# Fitting a minibinder to a mixed polar and nonpolar face of an S-protein homolog

The site on this Brassicaceae S-protein homolog poses a mixed chemical problem: leucines and a tryptophan lie among aspartates, a lysine and small polar residues, many of them in loops. A binder has to cover the greasy surface while compensating any charged group it takes away from water. All structures and binding effects here are model predictions, not experimental findings.

Target sequence: MRKYLLSFFLILISFDSMNSLMPPLFRKFNVEIVNLLGFNKKLKVHCKSGSHDFPITYLNSGEKFQFQFTILLTTLYWCNLWQGPNYKHHVVFDAFLPDKDFIDGTCTGMHRNVCSWIAEEDGIYVINKQFQGEYFMYRWDAPSKNTSTGALASEYEFRNT

Starting minibinder, 63 residues: MREVFRNLTREEMERAVRRLREVGENSPYVEDLRIDVYEVGPDDYEFELEVKLRDDDLLSLVR

The binder meets the target mainly through its first strand, first helix and third strand. Each candidate is made from, and compared with, the parent sequence, meaning the best design so far. Target residues are always labelled as such; all others belong to the binder.

## Helix 1 against target W78, D94 and L76

The first candidate is A16->V, in helix 1, where the alanine just grazes target L76 and W78. Predicted affinity goes down. The variant has no reliable placement on the target, so the reason is an inference: a branched valine may crowd this spot, and it suits a helix less well than alanine.

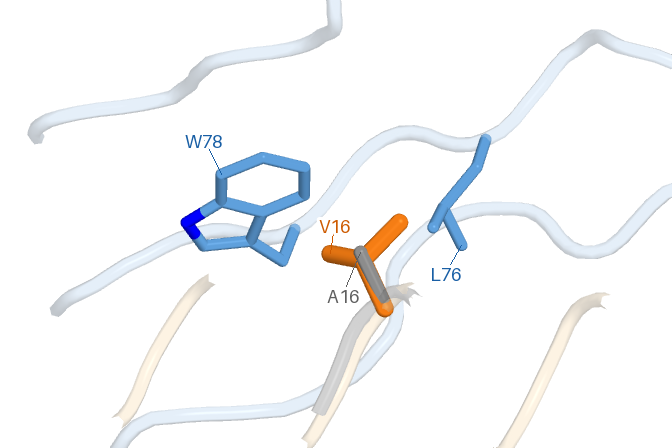
A16->V overlaid on the parent pose near target L76 and W78, with the old side chain gray, the new one orange and target residues blue. The close-ups each come from a single predicted structure, whose polar contacts are dashed; the discussion ignores those that don't recur across predictions.

Next comes N7->H/R15->Q. N7, in a loop, makes a backbone hydrogen bond to target K48, while R15, in helix 1, forms a salt bridge with target D94 and a hydrogen bond to the backbone of target S144. Modelled binding after these edits is greatly reduced, and no dependable pose emerges. Glutamine cannot replace the arginine's charge, a likely cause, although the two edits are not separated here.

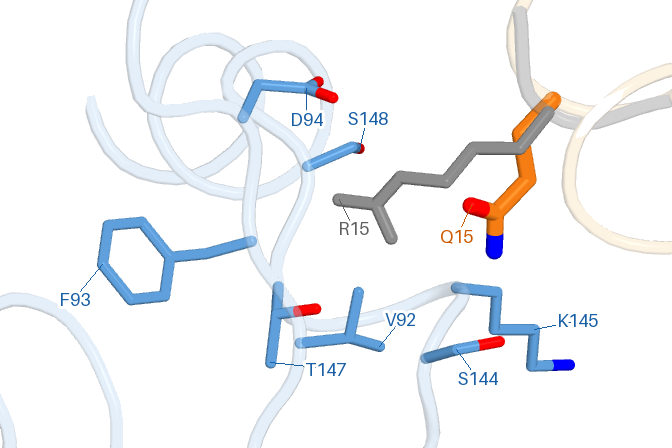
R15->Q overlaid on the parent pose, with target F93, D94, S144 and T147 nearby.

R15->L changes that arginine alone, with its links to target D94 and S144. The prediction is a large loss, again without a trustworthy pose. This time position 15 is responsible, presumably because leucine offers neither charge nor side-chain hydrogen bonds to a polar patch.

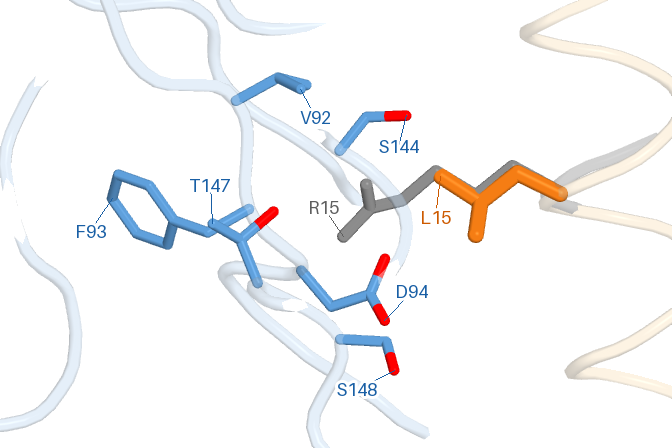
R15->L overlaid on the parent pose beside target F93, D94 and S144.

L20->M/L33->I pairs a helix 1 leucine that rests on target L76 with a strand 2 leucine that has no lasting target contact. This variant is predicted to bind more tightly, and it becomes the parent sequence. M20 reaches target T74 as well as L76, I33 stays off the interface, and Y29 picks up target P23. Flexible methionine may follow this surface better, though I33 could contribute through the binder's fold.

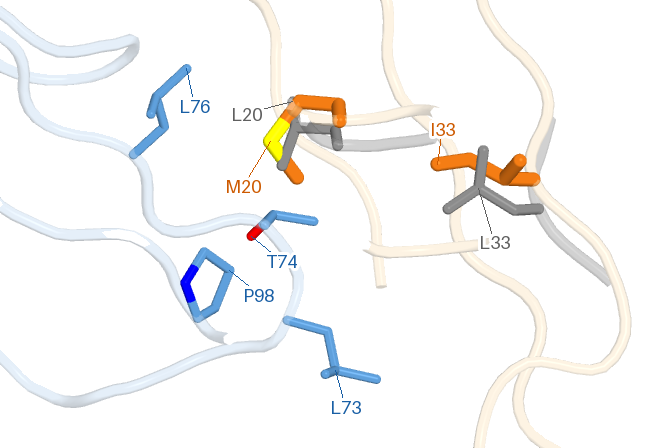
L20->M/L33->I, shown with target L73, T74, L76 and P98.

R19->D alters a helix 1 arginine that lies against target D94, L97 and S148 and forms a salt bridge with that aspartate. The computed effect on binding is strongly detrimental. No convincing complex results, but the chemistry suggests why: a short acid would give up the packing and put negative charge near target D94.

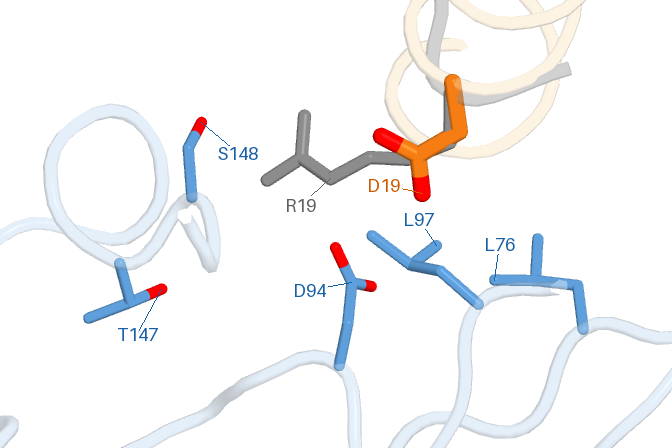
R19->D overlaid on the parent pose among target L76, D94, L97 and S148.

## The rim near the target's N-terminal segment

In P28->E/Y45->W, the loop proline only brushes target L21, and the strand 3 tyrosine has no regular partner on the target. The predicted verdict is improved binding, so both edits are carried forward. Neither E28 nor W45 makes a persistent target contact, which leaves the gain unexplained.

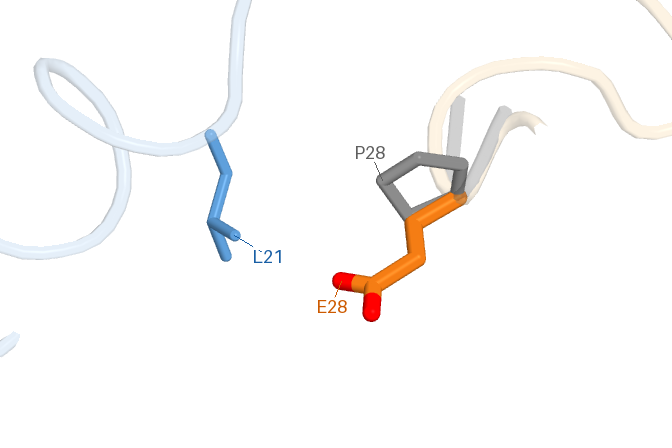
P28->E near target L21, with the old binder overlaid on the new pose.

L58->V shortens a helix 2 residue that makes glancing contact with target M18. Predicted affinity stays about the same, and the parent sequence is kept. Valine has no consistent contact there, so that light touch probably contributes little.

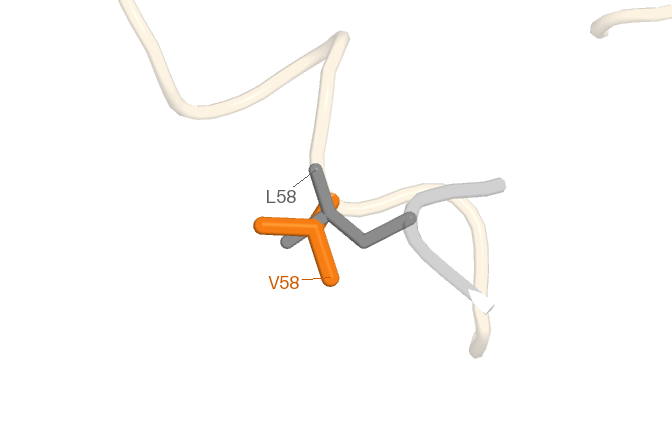
L58->V with the old binder overlaid on the new pose and no target residue close enough to draw.

## Helix 1 and the target loop from L97 to D99

A16->G/V23->A trims two helix 1 residues: A16, which now sits against target W78, and V23, which rests on target P98. Binding after these edits is predicted to be reduced. G16 only skims target L76, while A23 still meets target P98. Lost tryptophan packing and glycine's cost to a helix are plausible causes, but the smaller side chain at 23 may share the blame.

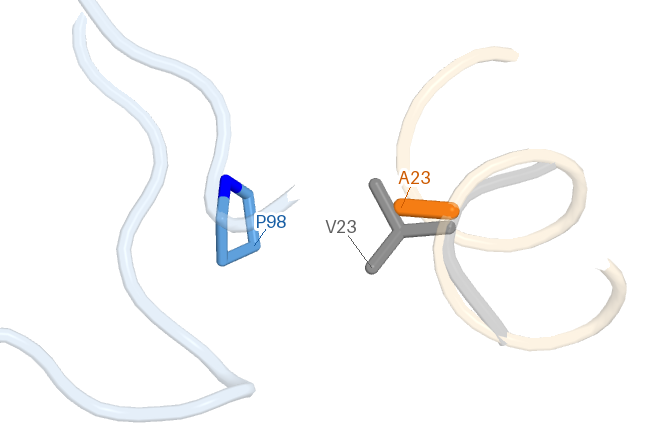
V23->A beside target P98, with the old binder overlaid on the new pose.

N26->R lies farther along helix 1, where the asparagine has no stable hold on the target. The computed call is a gain, and R26 joins the parent sequence. The arginine forms a salt bridge with target D99, the pose shifts, and V23 adds contact with target L97. A long, positive side chain apparently reaches an acid that asparagine cannot.

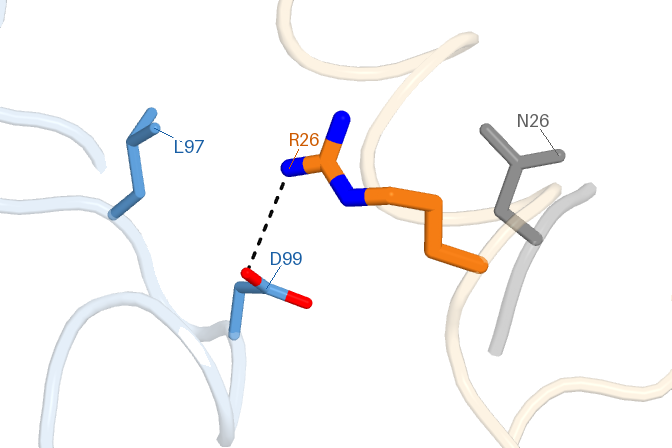
N26->R with target L97 and D99.

R15->N/V23->M revisits two positions. R15 now lies against target F93 and T147 while keeping its bonds to target D94 and S144, and V23 covers target L97 and P98. This variant is expected to bind less tightly than the parent sequence. In a shifted pose, N15 touches only target S148 and M23 only target P98; R19 gains target L76, and M1 loses target F26. The missing salt bridge is the likeliest cause, in line with the other replacements of R15, though M23 may also cost something.

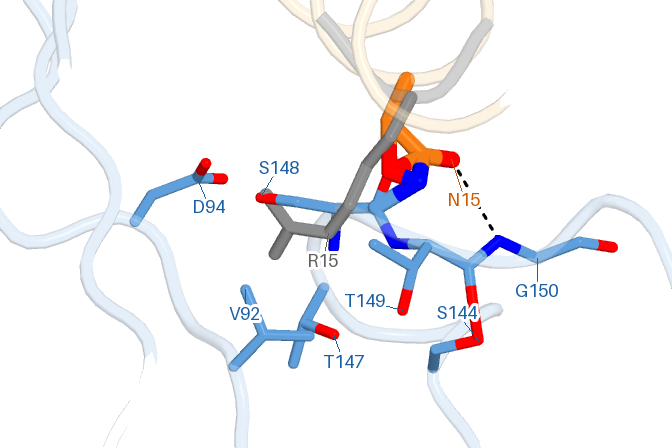
R15->N with target V92, D94, S144, T147 and S148.

E22->F/E31->K/R34->K changes one helix 1 residue and two in strand 2, none in sustained contact with the target. The modelled effect on binding is favorable, and all three edits are kept. F22 settles on target L97, while neither lysine engages. As the pose shifts, R15 gains a hydrogen bond to target S144, R18 gains one to target S148, and R19 meets target L76; E11 lets go of target S144, and L53 of target L73. Covering a leucine with an aromatic ring is an attractive explanation, but removing two glutamates could also help near an acidic patch.

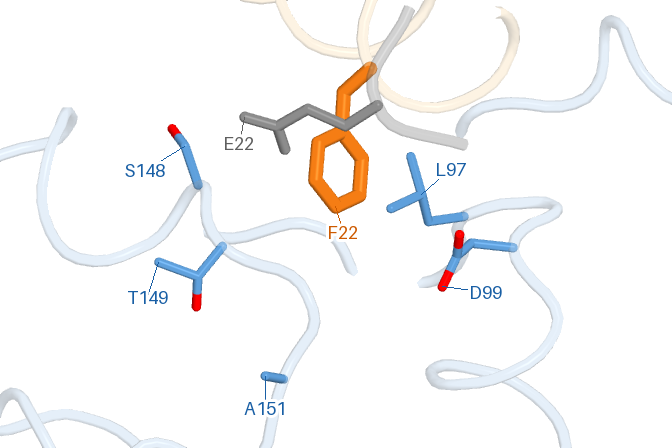
E22->F with target L97, D99, S148, T149 and A151.

## The flanks around target S148 and T74

In R18->E/D32->G, the helix 1 arginine hydrogen bonds to target S148, and the strand 2 aspartate has no settled contact. The computed verdict is roughly steady binding, and the parent sequence stands. E18 grazes target N146, and G32 grazes target F158 and R159. A shift in pose brings R21 to target Y156 and E25 to target Y156 and F158, while R15 loses hydrogen bonds to target S144 and T147. These gains and losses may cancel.

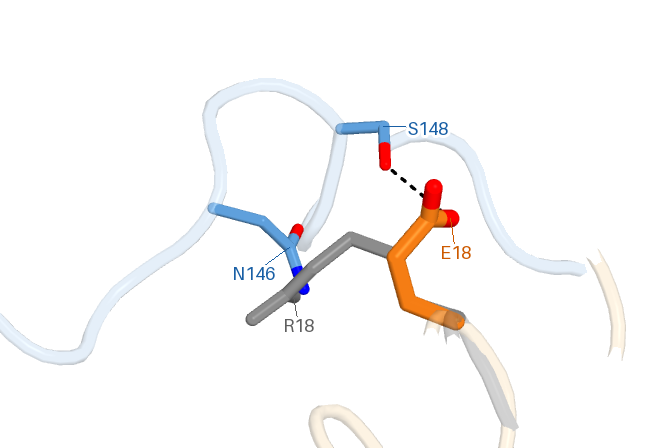
R18->E near target N146 and S148, with the old binder overlaid on the new pose.

E3->L/Y29->M involves strand 1 and a loop. E3 lies against target G50 and T74 and hydrogen bonds to target T74 and the backbone of target S51; Y29 rests on target P23. Predicted affinity falls sharply, and the variant cannot be placed with confidence. Leucine's side chain cannot make the glutamate's hydrogen bonds, which may explain the drop, but losing the tyrosine ring could matter too.

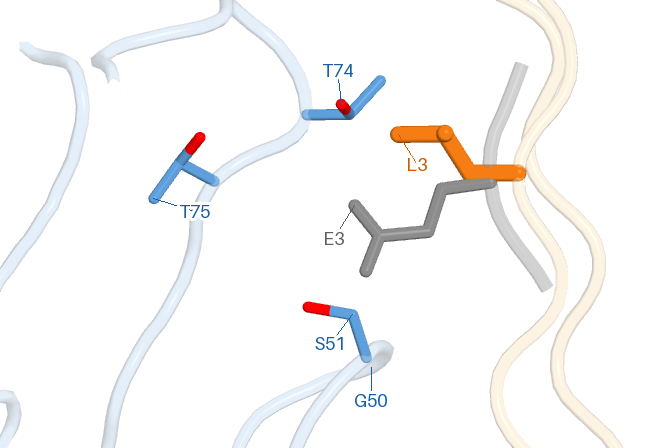
E3->L overlaid on the parent pose beside target G50, S51, T74 and T75.

R18->E/V37->P again replaces the arginine bonded to target S148, now along with a strand 2 valine that is off the interface. Modelled binding is essentially unchanged, and neither edit is kept. Neither new residue holds a target contact, suggesting that the hydrogen bond is dispensable and that this strand position tolerates proline.

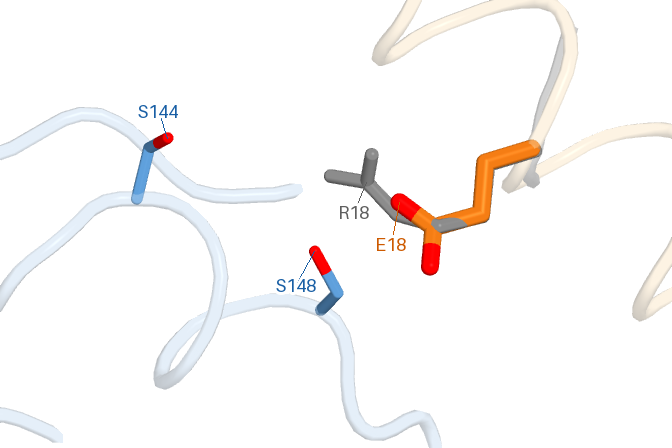
R18->E with target S144 and S148.

E25->P/V37->P/V62->L edits helix 1, strand 2 and the C-terminal loop, at positions without lasting target contacts. The prediction is a large loss. The new residues make no lasting contacts either, yet E12 comes off target W78, R18 off target S148, and R19 off target L76. Since P37 is tolerated in the previous candidate, suspicion falls on P25 distorting the binding helix, although L62 or the combination cannot be excluded.

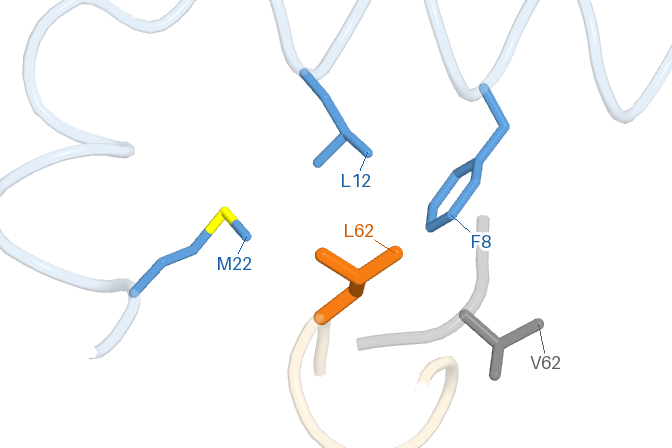
V62->L with target F8, L12 and M22, the old binder overlaid on the new pose.

R18->E by itself isolates the residue that hydrogen bonds to target S148. The variant is predicted to bind about as tightly as the parent sequence, which is retained. E18 only brushes target S148, the pose shifts, and R15 loses a hydrogen bond to target S144. Unlike R19, R18 has no salt bridge to the target, which may be why it tolerates charge reversal.

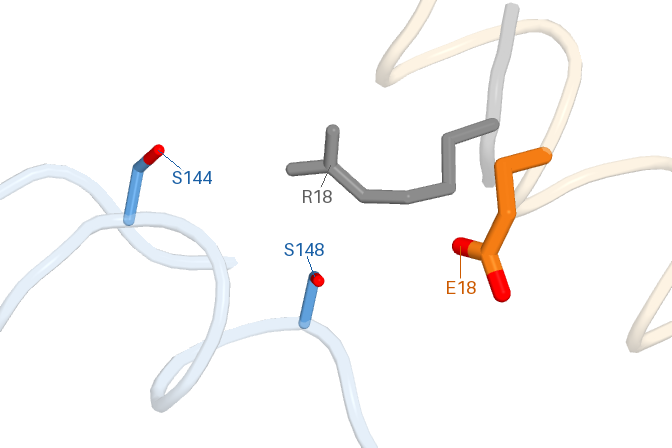
The single edit R18->E beside target S144 and S148.

R18->E/L49->I combines that same replacement of target S148's partner with an edit in strand 3, where the leucine rests on target T74. The computed effect is about neutral, so the parent sequence stays. E18 grazes target S148, I49 keeps the contact with target T74, and Y29 adds target M22. Either isomer seems able to cover the threonine.

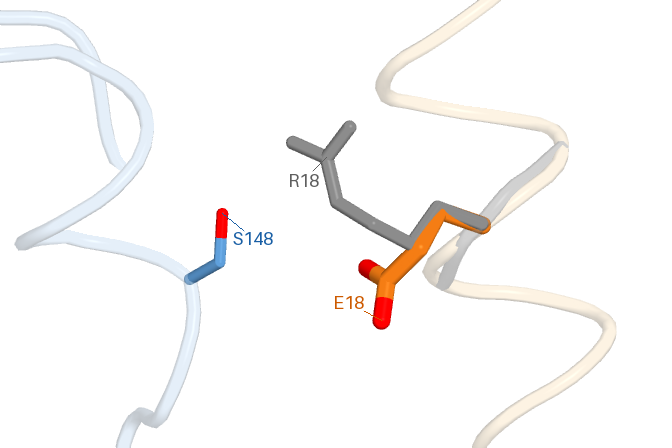
R18->E near target S148, with the old binder overlaid on the new pose.

E3->N/V23->W changes the glutamate that engages target G50, S51 and T74 and the valine lying on target L97 and P98. The predicted verdict is much worse binding. N3 still touches target T74 but makes none of the glutamate's hydrogen bonds. W23 contacts target L73, P98 and D99 and hydrogen bonds to that proline's backbone. The pose shifts, bringing Y29 onto target L21, M22 and L73, while R19 loses target L76, M20 loses target T74, and F22 loses target L97. The bulky ring may lever the helix out of place, the shorter residue at 3 may loosen the strand, or both.

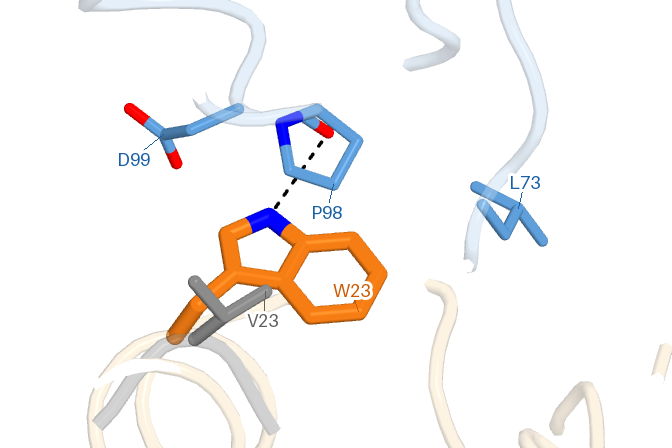
V23->W with target L73, P98 and D99, the old binder overlaid on the new pose.

## The interface as a whole

The best design carries L20->M/L33->I, P28->E/Y45->W, N26->R and E22->F/E31->K/R34->K. It is predicted to bind far better than the starting design, and its interface is modelled with confidence.

Final sequence: MREVFRNLTREEMERAVRRMRFVGERSEYVKDIKIDVYEVGPDDWEFELEVKLRDDDLLSLVR

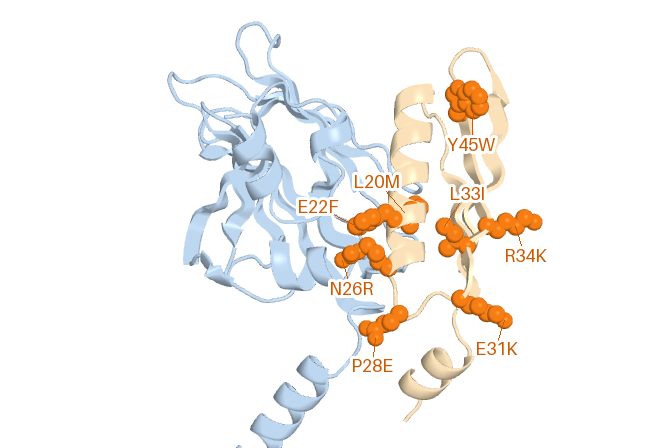
The final complex, with the target pale blue, the binder pale orange and side chains that differ from the start as orange spheres.

The predictions favor a helix that presents arginines to the target's acids: R15 and R19 to target D94, and R26 to target D99 and D101. Single edits support all three positions. Alongside them the preferred residues are nonpolar, with a small A16 on target W78, a flexible M20 on target T74 and L76, an aromatic F22 on target L97, and a modest V23 on target L97 and P98. The evidence for the last three comes only from combined edits.

Around that core, E3 hydrogen bonds to target S51 and T74, F5 and L8 cover target W78, and E12 pairs with target K48. M1, L49 and V51 supply nonpolar contact along target L72 to T74. Positions 18 and 58 look forgiving, and 49 accepts isoleucine.

The predictions argue against removing the positive charge at 15, reversing it at 19, or enlarging A16 to valine. More tentatively, they disfavor glycine at 16, tryptophan at 23, proline within helix 1, and side chains at 3 that give up the glutamate's hydrogen bonds.